Interviewer: A tyrosine on a helix offers its aromatic ring at a site otherwise rich in acidic side chains. It belongs to our target, a phosphoesterase from Carnobacteriaceae.

The target sequence is: MKLVVVSDNHGNTYFMEEIYSIHQEDTDEWIHCGDSELLETHPLWQTYKTVRGNMDITSKFKPLRVERLGDLCYLLVHGHQHNIKSTYQTLGDLAEKEDAKIVFYGHTHKPKVEKAEGIIFVNPGSITQPRDRNKGTYLVLTVNDQLSNMTFTFYDQDHNIQEDLSTQISLNKE

The starting design, an 80-residue minibinder, is: MLSPALKEELREAKIAYFKAVRKDPGAVYALDIAFLKRFGTPEDIEEYEELRRRIPASALKSGLFFLQLYFRLRARRRRQ

In silico complex, binder last:
């Protein structure tokens, strides 16, 4: 299965439309980790699942989502209300309760993949306002049918692979 | 269904298209026509031209080009 993950575009929809056009042929899930600064009526929400970030004015976005794609369970949250800059503990406890293998989050504008206590925490970075690099980023996640091997491929705004950020994680560790 | 080779060719062509439009927004019409000549039909070109005649560029939402709008509208008609 293939998931496309974007975040923190802060009102700029250009890259979200472009990413959709490029990846639409074979993508199973479209994820937005908050701070879109768009209304809930925006046509992009027919494609992307989103959550409320700290810069989102509308109250109509869910603050958190627990989603299932086949056998994959994931948590989607912006992270601004969960102390994500300091710890994974709050979100980790919630993901464990929901049996979620992955937490997608945003807020920090810094792309990152980190495994902690059997849960993978994933930030696609900001597509428009990076804080640790020159170009915005987004993520493509591919998962094998057994959910035991996950490939995290980061791209920049020009759709070049960011090899220093990209990684592969196996979940079936002893 | 598209072959794997054609899917990859289409993906690469879309990436090249968006990079070219960013570098020269004034060339977008020519880039749209070149894309349609390569991946579309003569009917696609005629319908795209008609779309451009009917809809002023100022009515397009941020981040949406005439070519993308055309393909979205075409996809809806083919499902009906």
């Amino acid at each position: 299965m293939k998931l496309v993950v974007v975040s923190d575009n802060h009102g700029n929809t250009y890259f979200m439309e472009e990413i959709y056009s490029i990846h639409q042929e074979d993508t199973d899930e479209w994820i937005h980790c908050g701070d879109s600064e768009l209304l809930e009526t925006h046509p992009l929400w027919q494609t992307y699942k989103t959550v409320r970030g700290n810069m989102d004015i509308t109250s109509k976005f869910k603050p958190l989502r627990v989603e299932r794609l086949g056998d994959l369970c994931y948590l989607l949250v912006h992270g601004h209300q969960h102390n994500i800059k300091s710890t994974y503990q709050t979100l980790g406890d919630l993901a464990e309760k929901e049996d979620a293998k992955i937490v997608f989050y945003g807020h920090t504008h810094k792309p990152k993949v980190e495994k902690a206590e059997g849960i993978i925490f994933v930030n696609p970075g900001s597509i428009t306002q990076p804080r640790d690099r020159n170009k915005g980023t987004y993520l493509v996640l591919t998962v094998n049918d057994q959910l035991s091997n996950m490939t995290f491929t980061f791209y920049d705004q020009d759709h070049n692979i960011q090899e220093d950020l990209s990684t592969q994680i196996s979940l079936n560790k002893e | 269904m598209l072959s794997p080779a054609l899917k990859e060719e289409l993906r690469e062509a879309k990436i090249a298209y968006f990079k070219a439009v960013r570098k020269d927004p004034g060339a977008v019409y020519a880039l749209d026509i070149a894309f349609l000549k390569r991946f579309g039909t003569p009917e696609d070109i005629e319908e795209y031209e008609e779309l451009r005649r009917r809809i002023p560029a100022s009515a397009l939402k941020s981040g949406l080009f005439f070519l993308q709008l055309y393909f979205r509208l075409r996809a809806r008609r083919r499902r009906q």

How do the two meet?

Designer: Every structure here, like every gain, loss or tie, is a computed estimate rather than a measurement. That tyrosine is the target's Tyr14, and its helix continues through Glu17, Glu18, Ser21 and Ile22. The binder's first helix lies against this stretch and reaches the target loop carrying Asp158 and His159. The binder's fifth helix sits by Tyr14 and Glu17. Each mutant is compared with the incumbent, the best design so far.

Interviewer: Where does Ser62→Asn, in a binder loop, land relative to the starting design?

Designer: On par, by prediction. Ser62 hydrogen-bonds to the target's Thr13 through its backbone, and asparagine does the same. A backbone bond need not depend on the side chain, which may explain the tie. Serine stays.

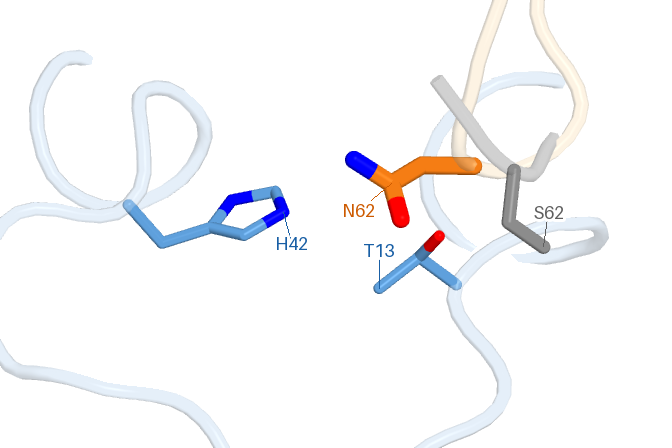
Ser62→Asn beside the target's Thr13 and His42, with the old side chain gray, the new one orange and target residues blue. These views use one predicted model apiece and draw its polar contacts as dashes; some don't hold up in repeat predictions, and the text doesn't count them.

Interviewer: Does Phe71→Asp, in the fifth helix, lose or gain affinity?

Designer: It gains a great deal of predicted affinity. The phenylalanine has no stable partner on the target, whereas aspartate hydrogen-bonds to the target's Ser21 and Gln24. A hydroxyl and an amide can both donate to a carboxylate, so this polar patch probably suits it better than a ring.

Elsewhere, the binder's Lys7 now reaches the target's Glu25, and its Leu64 settles against Tyr14. Some contacts go, including the salt bridge from the binder's Arg72 to Glu17. This mutant becomes the incumbent.

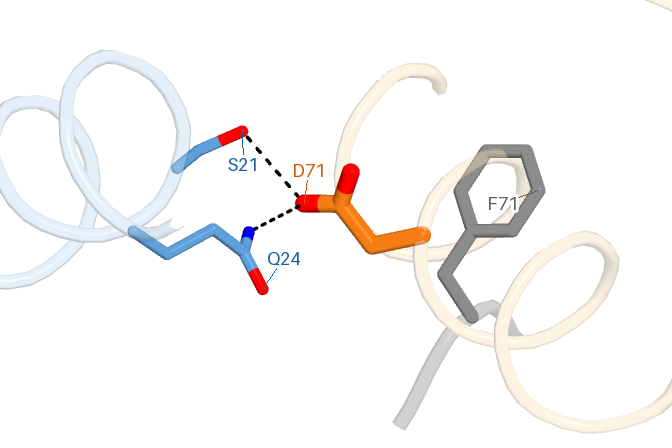
Phe71→Asp with the target's Ser21 and Gln24.

Interviewer: With Leu6→Glu in the first helix and Arg72→Glu in the fifth, does it bind more tightly or more loosely?

Designer: More tightly, as modelled. Neither position holds a lasting contact with the target before or after, so the contacts don't explain the gain, and neither edit can claim it alone. Both glutamates join Asp71 in the new incumbent.

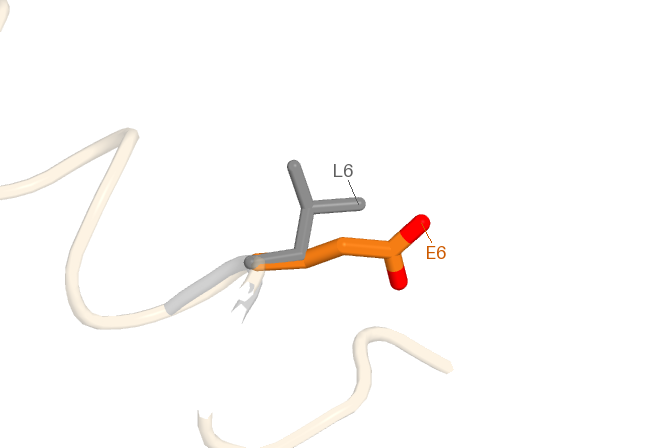
Leu6→Glu, with no target residue near enough to be drawn.

Interviewer: Would I regret ordering Ile15→Leu in the first helix together with Gln68→Leu in the fifth?

Designer: Probably, as predicted binding gets far worse. Ile15 rests against the target's Ile22 and His159, and leucine keeps only Ile22. Gln68 hydrogen-bonds to the target's Glu17, which a leucine side chain cannot do, and the replacement merely grazes the target's Gln46. The binder's Lys19 also loses a hydrogen bond to Asn160. Either edit could be responsible, and neither is kept.

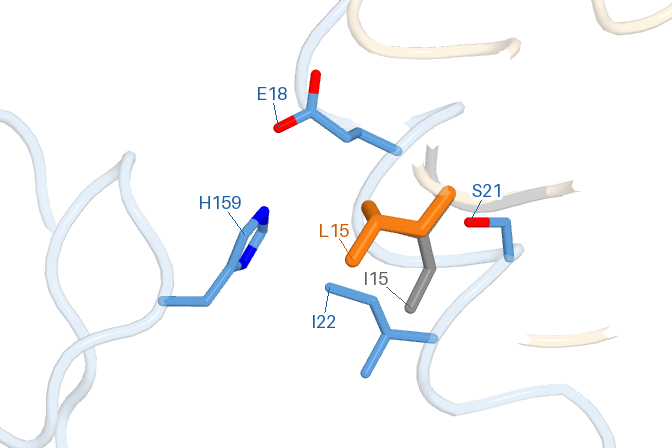
Ile15→Leu with the target's Glu18, Ser21, Ile22 and His159, the old binder overlaid on the new pose.

Interviewer: Do Ile15→Val and Arg22→Val, both in the first helix, improve recognition of the target?

Designer: No, computed recognition worsens. Val15 still touches the target's Ile22 and His159. Arg22, however, forms salt bridges with the target's Glu18 and Asp158, and the short, neutral valine reaches neither. Those lost bridges look the likelier cause, though this pair cannot separate the edits. The incumbent stands.

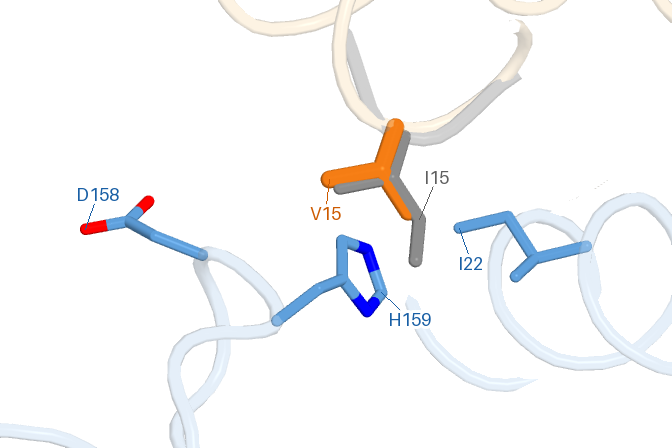
Ile15→Val with the target's Ile22, Asp158 and His159.

Interviewer: Where does Leu64→Met, in the fifth helix, land against the incumbent?

Designer: Below it in the predictions. Both side chains lie against the target's Tyr14, Glu17 and Glu18, so the contacts alone give no reason. Perhaps flexible methionine fills that space less snugly than branched leucine. Leucine stays.

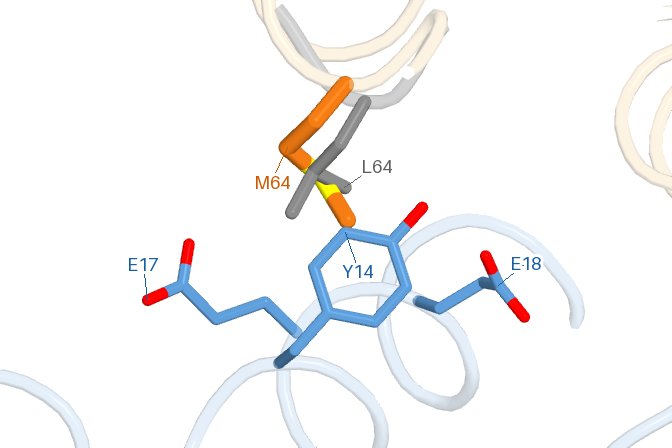
Leu64→Met with the target's Tyr14, Glu17 and Glu18.

Interviewer: Does Arg22→Ala, on its own, lose or gain affinity?

Designer: It is predicted to lose affinity. The salt bridges to the target's Glu18 and Asp158 vanish, and alanine puts nothing in their place. This isolates position 22 and suggests that a long, positive side chain is useful because it joins an acid on the target's helix to another on its loop. Arginine is retained.

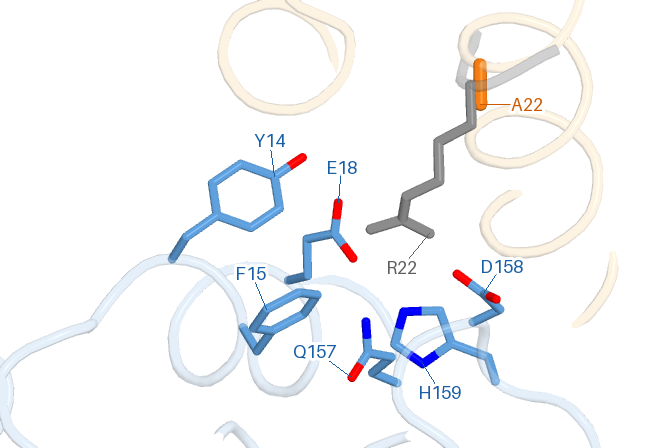
Arg22→Ala with nearby target residues, including Tyr14, Glu18 and Asp158.

Interviewer: Take Leu10→Arg with Ile15→Leu, both in the first helix. Tighter or looser?

Designer: Much looser, by prediction. Leu10 leans on the target's Glu25, while arginine finds no steady partner despite its complementary charge. Leu15 keeps both Ile22 and His159 of the target this time, but the bond from the binder's Lys19 to Asn160 goes again.

New contacts, including a salt bridge from the binder's Arg11 to Asp26, don't compensate. Both mutants carrying Leu15 fare badly, hinting that isoleucine's shape matters, but each has a second edit. The incumbent is unchanged.

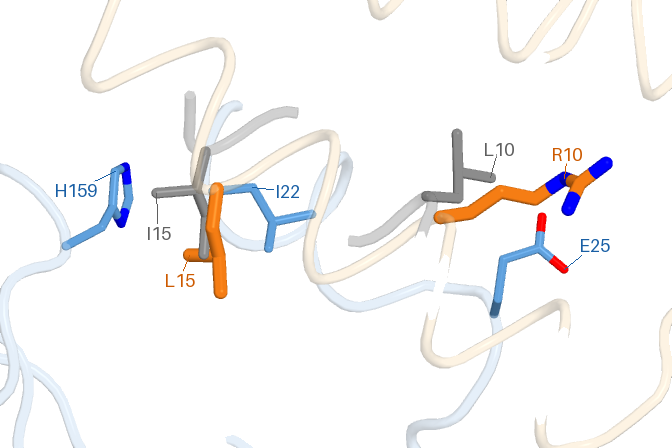
Ile15→Leu and Leu10→Arg with the target's Ile22, Glu25 and His159.

Interviewer: Is Arg22→Val with Ser62→Trp an order I'd regret?

Designer: Probably, since binding is expected to be far weaker. Valine again gives up the bridges to the target's Glu18 and Asp158. In the incumbent, Ser62 sits against the target's Tyr14. Tryptophan makes no lasting contact, and the binder's neighbouring Lys61 meets the ring instead. The bulky replacement may add to the cost of losing arginine, though it isn't tested alone. Both edits are dropped.

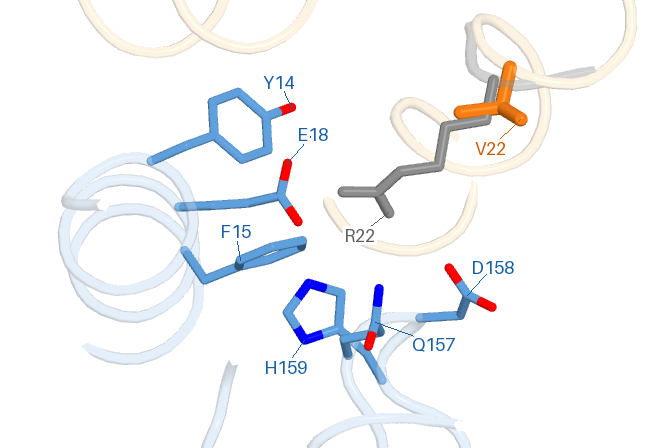
Arg22→Val with nearby target residues, including Tyr14, Glu18 and Asp158.

Interviewer: Does Arg22→Glu with Asp71→Val confer better recognition?

Designer: No, predicted recognition is far worse. The mutant cannot be placed reliably on the target, so there are no new contacts to describe. Chemically, glutamate would bring negative charge toward the target's Glu18 and Asp158, and valine could not accept hydrogen bonds from its Ser21 and Gln24. Plausibly two anchors fail together. Neither edit is carried forward.

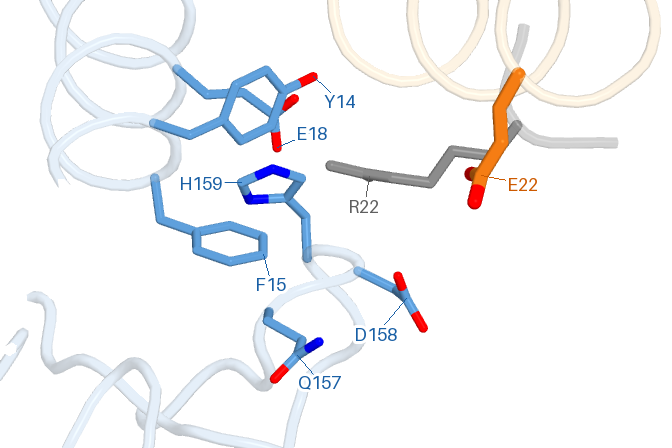
Arg22→Glu with target residues including Glu18, Gln157 and Asp158.

Interviewer: Where does a mutant land with Leu2→Val, in the opening loop, and Phe18→Trp, in the first helix?

Designer: Far below the incumbent, as computed. Leu2 only brushes the target's Glu25, and valine loses that touch. Tryptophan keeps phenylalanine's contacts with the target's Glu18 and Ile22 and adds Tyr14. Meanwhile the binder's Lys7 lets go of Glu25, and its Lys14 no longer nestles against Ser21. The larger ring may nudge the first helix out of position, though the loop edit could contribute. The incumbent remains.

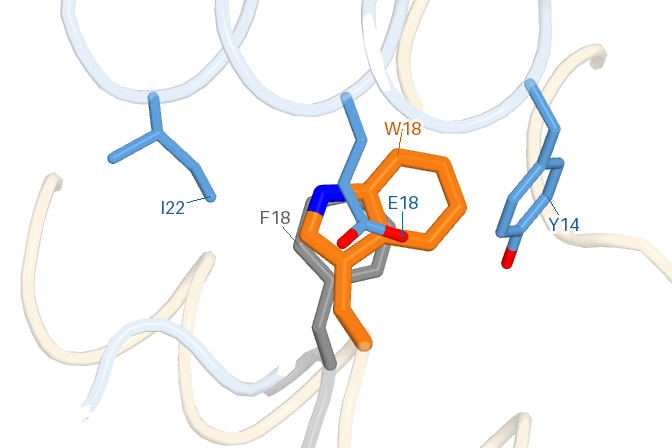
Phe18→Trp with the target's Tyr14, Glu18 and Ile22.

Interviewer: Does Leu64→Ala gain affinity or lose it?

Designer: It loses a lot of modelled affinity. Where leucine covers the target's Tyr14, Glu17 and Glu18, alanine scarcely reaches Glu17. The binder's Phe18 picks up Ser21, but its Lys7 loses the hydrogen bond to the backbone of Glu25. A methyl group is probably too small to cover the tyrosine ring and the carbon stems of the glutamates. Leucine stays.

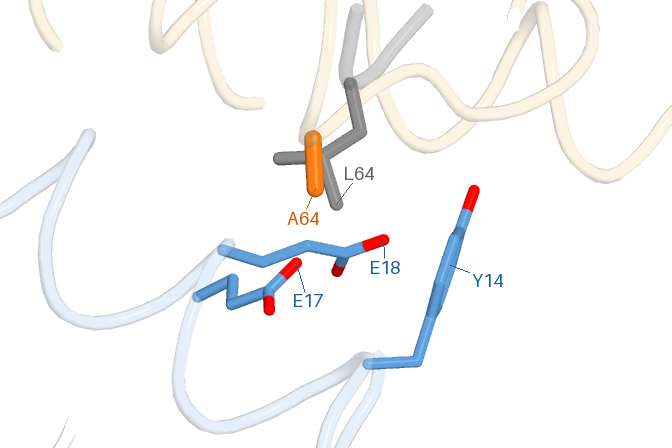
Leu64→Ala with the target's Tyr14, Glu17 and Glu18.

Interviewer: With Gln68→Val and Asp71→Ile, both in the fifth helix, is binding tighter or looser?

Designer: Far looser, the predictions say. Hydrogen bonds from Gln68 to the target's Glu17, and from Asp71 to its Ser21 and Gln24, give way to glancing touches. Among other shifts, the binder's Lys7 and Leu10 loosen their hold on Glu25. The likely trouble is hydrocarbon facing polar partners, and side chains branched near the backbone may also suit the helix poorly. The blame can't be divided, and neither edit is kept.

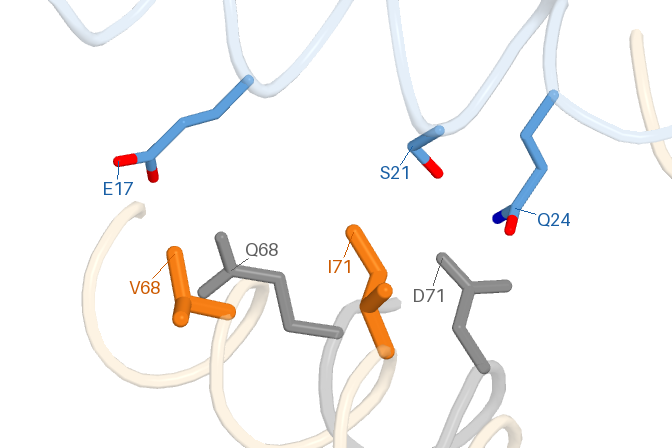
Asp71→Ile and Gln68→Val with the target's Glu17, Ser21 and Gln24.

Interviewer: Would I regret ordering Leu64→Phe?

Designer: Probably, because predicted binding falls sharply. Phenylalanine keeps the target's Glu17 but loses Tyr14 and Glu18. With alanine and methionine also falling short, the inference is that this spot selects for shape as well as hydrophobicity, and a rigid, flat ring fits poorly. The incumbent keeps leucine.

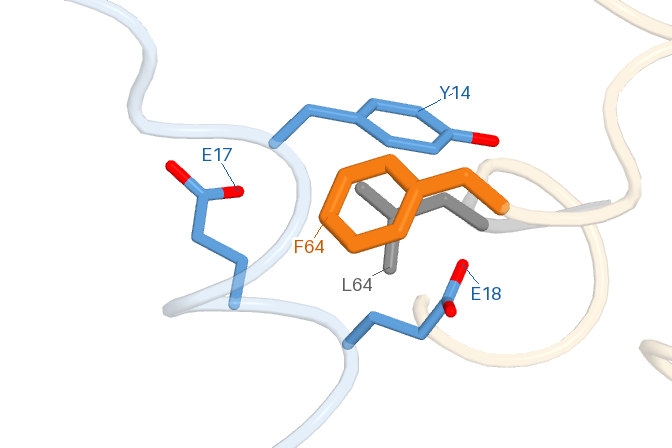
Leu64→Phe with the target's Tyr14, Glu17 and Glu18.

Interviewer: Does Gln68→Asn improve recognition?

Designer: No, recognition is predicted to worsen. Glutamine hydrogen-bonds to the target's Glu17, while asparagine only skims it. The amide is the same but its tether is one carbon shorter, so reach appears to matter. Glutamine stays.

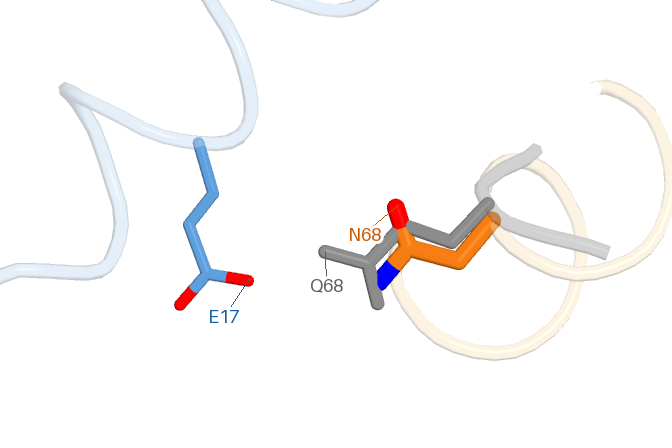
Gln68→Asn with the target's Glu17.

Interviewer: Which design comes out best overall?

Designer: The one carrying Leu6→Glu, Phe71→Asp and Arg72→Glu, which is predicted to bind far better than the start, with a confidently modelled interface.

Its sequence is: MLSPAEKEELREAKIAYFKAVRKDPGAVYALDIAFLKRFGTPEDIEEYEELRRRIPASALKSGLFFLQLYDELRARRRRQ

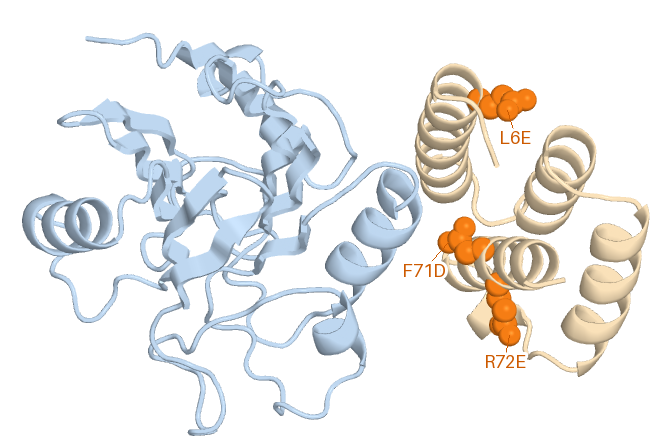
The final complex, with the target pale blue, the binder pale orange and side chains that differ from the start as orange spheres.

Interviewer: What does this target want from a binder?

Designer: The predictions favor closely fitted hydrophobic side chains flanked by polar ones that reach their partners. On the binder's fifth helix, that means leucine at 64 against the target's Tyr14, Glu17 and Glu18, glutamine at 68 to bond with Glu17, and aspartate at 71 to accept bonds from Ser21 and Gln24.

On the first helix, they favor arginine at 22 between the target's Glu18 and Asp158. The binder's Ile15 and Phe18 cover the target's Ile22, and its Lys7 and Leu10 hold Glu25, though no single edit tests those roles. Glutamates at binder positions 6 and 72 are favored as a pair, for reasons the contacts don't reveal.

The predictions argue against removing the positive charge at binder position 22, shortening the amide at 68, replacing the polar pair at 68 and 71 with hydrocarbons, or giving 64 a smaller, more flexible or aromatic side chain.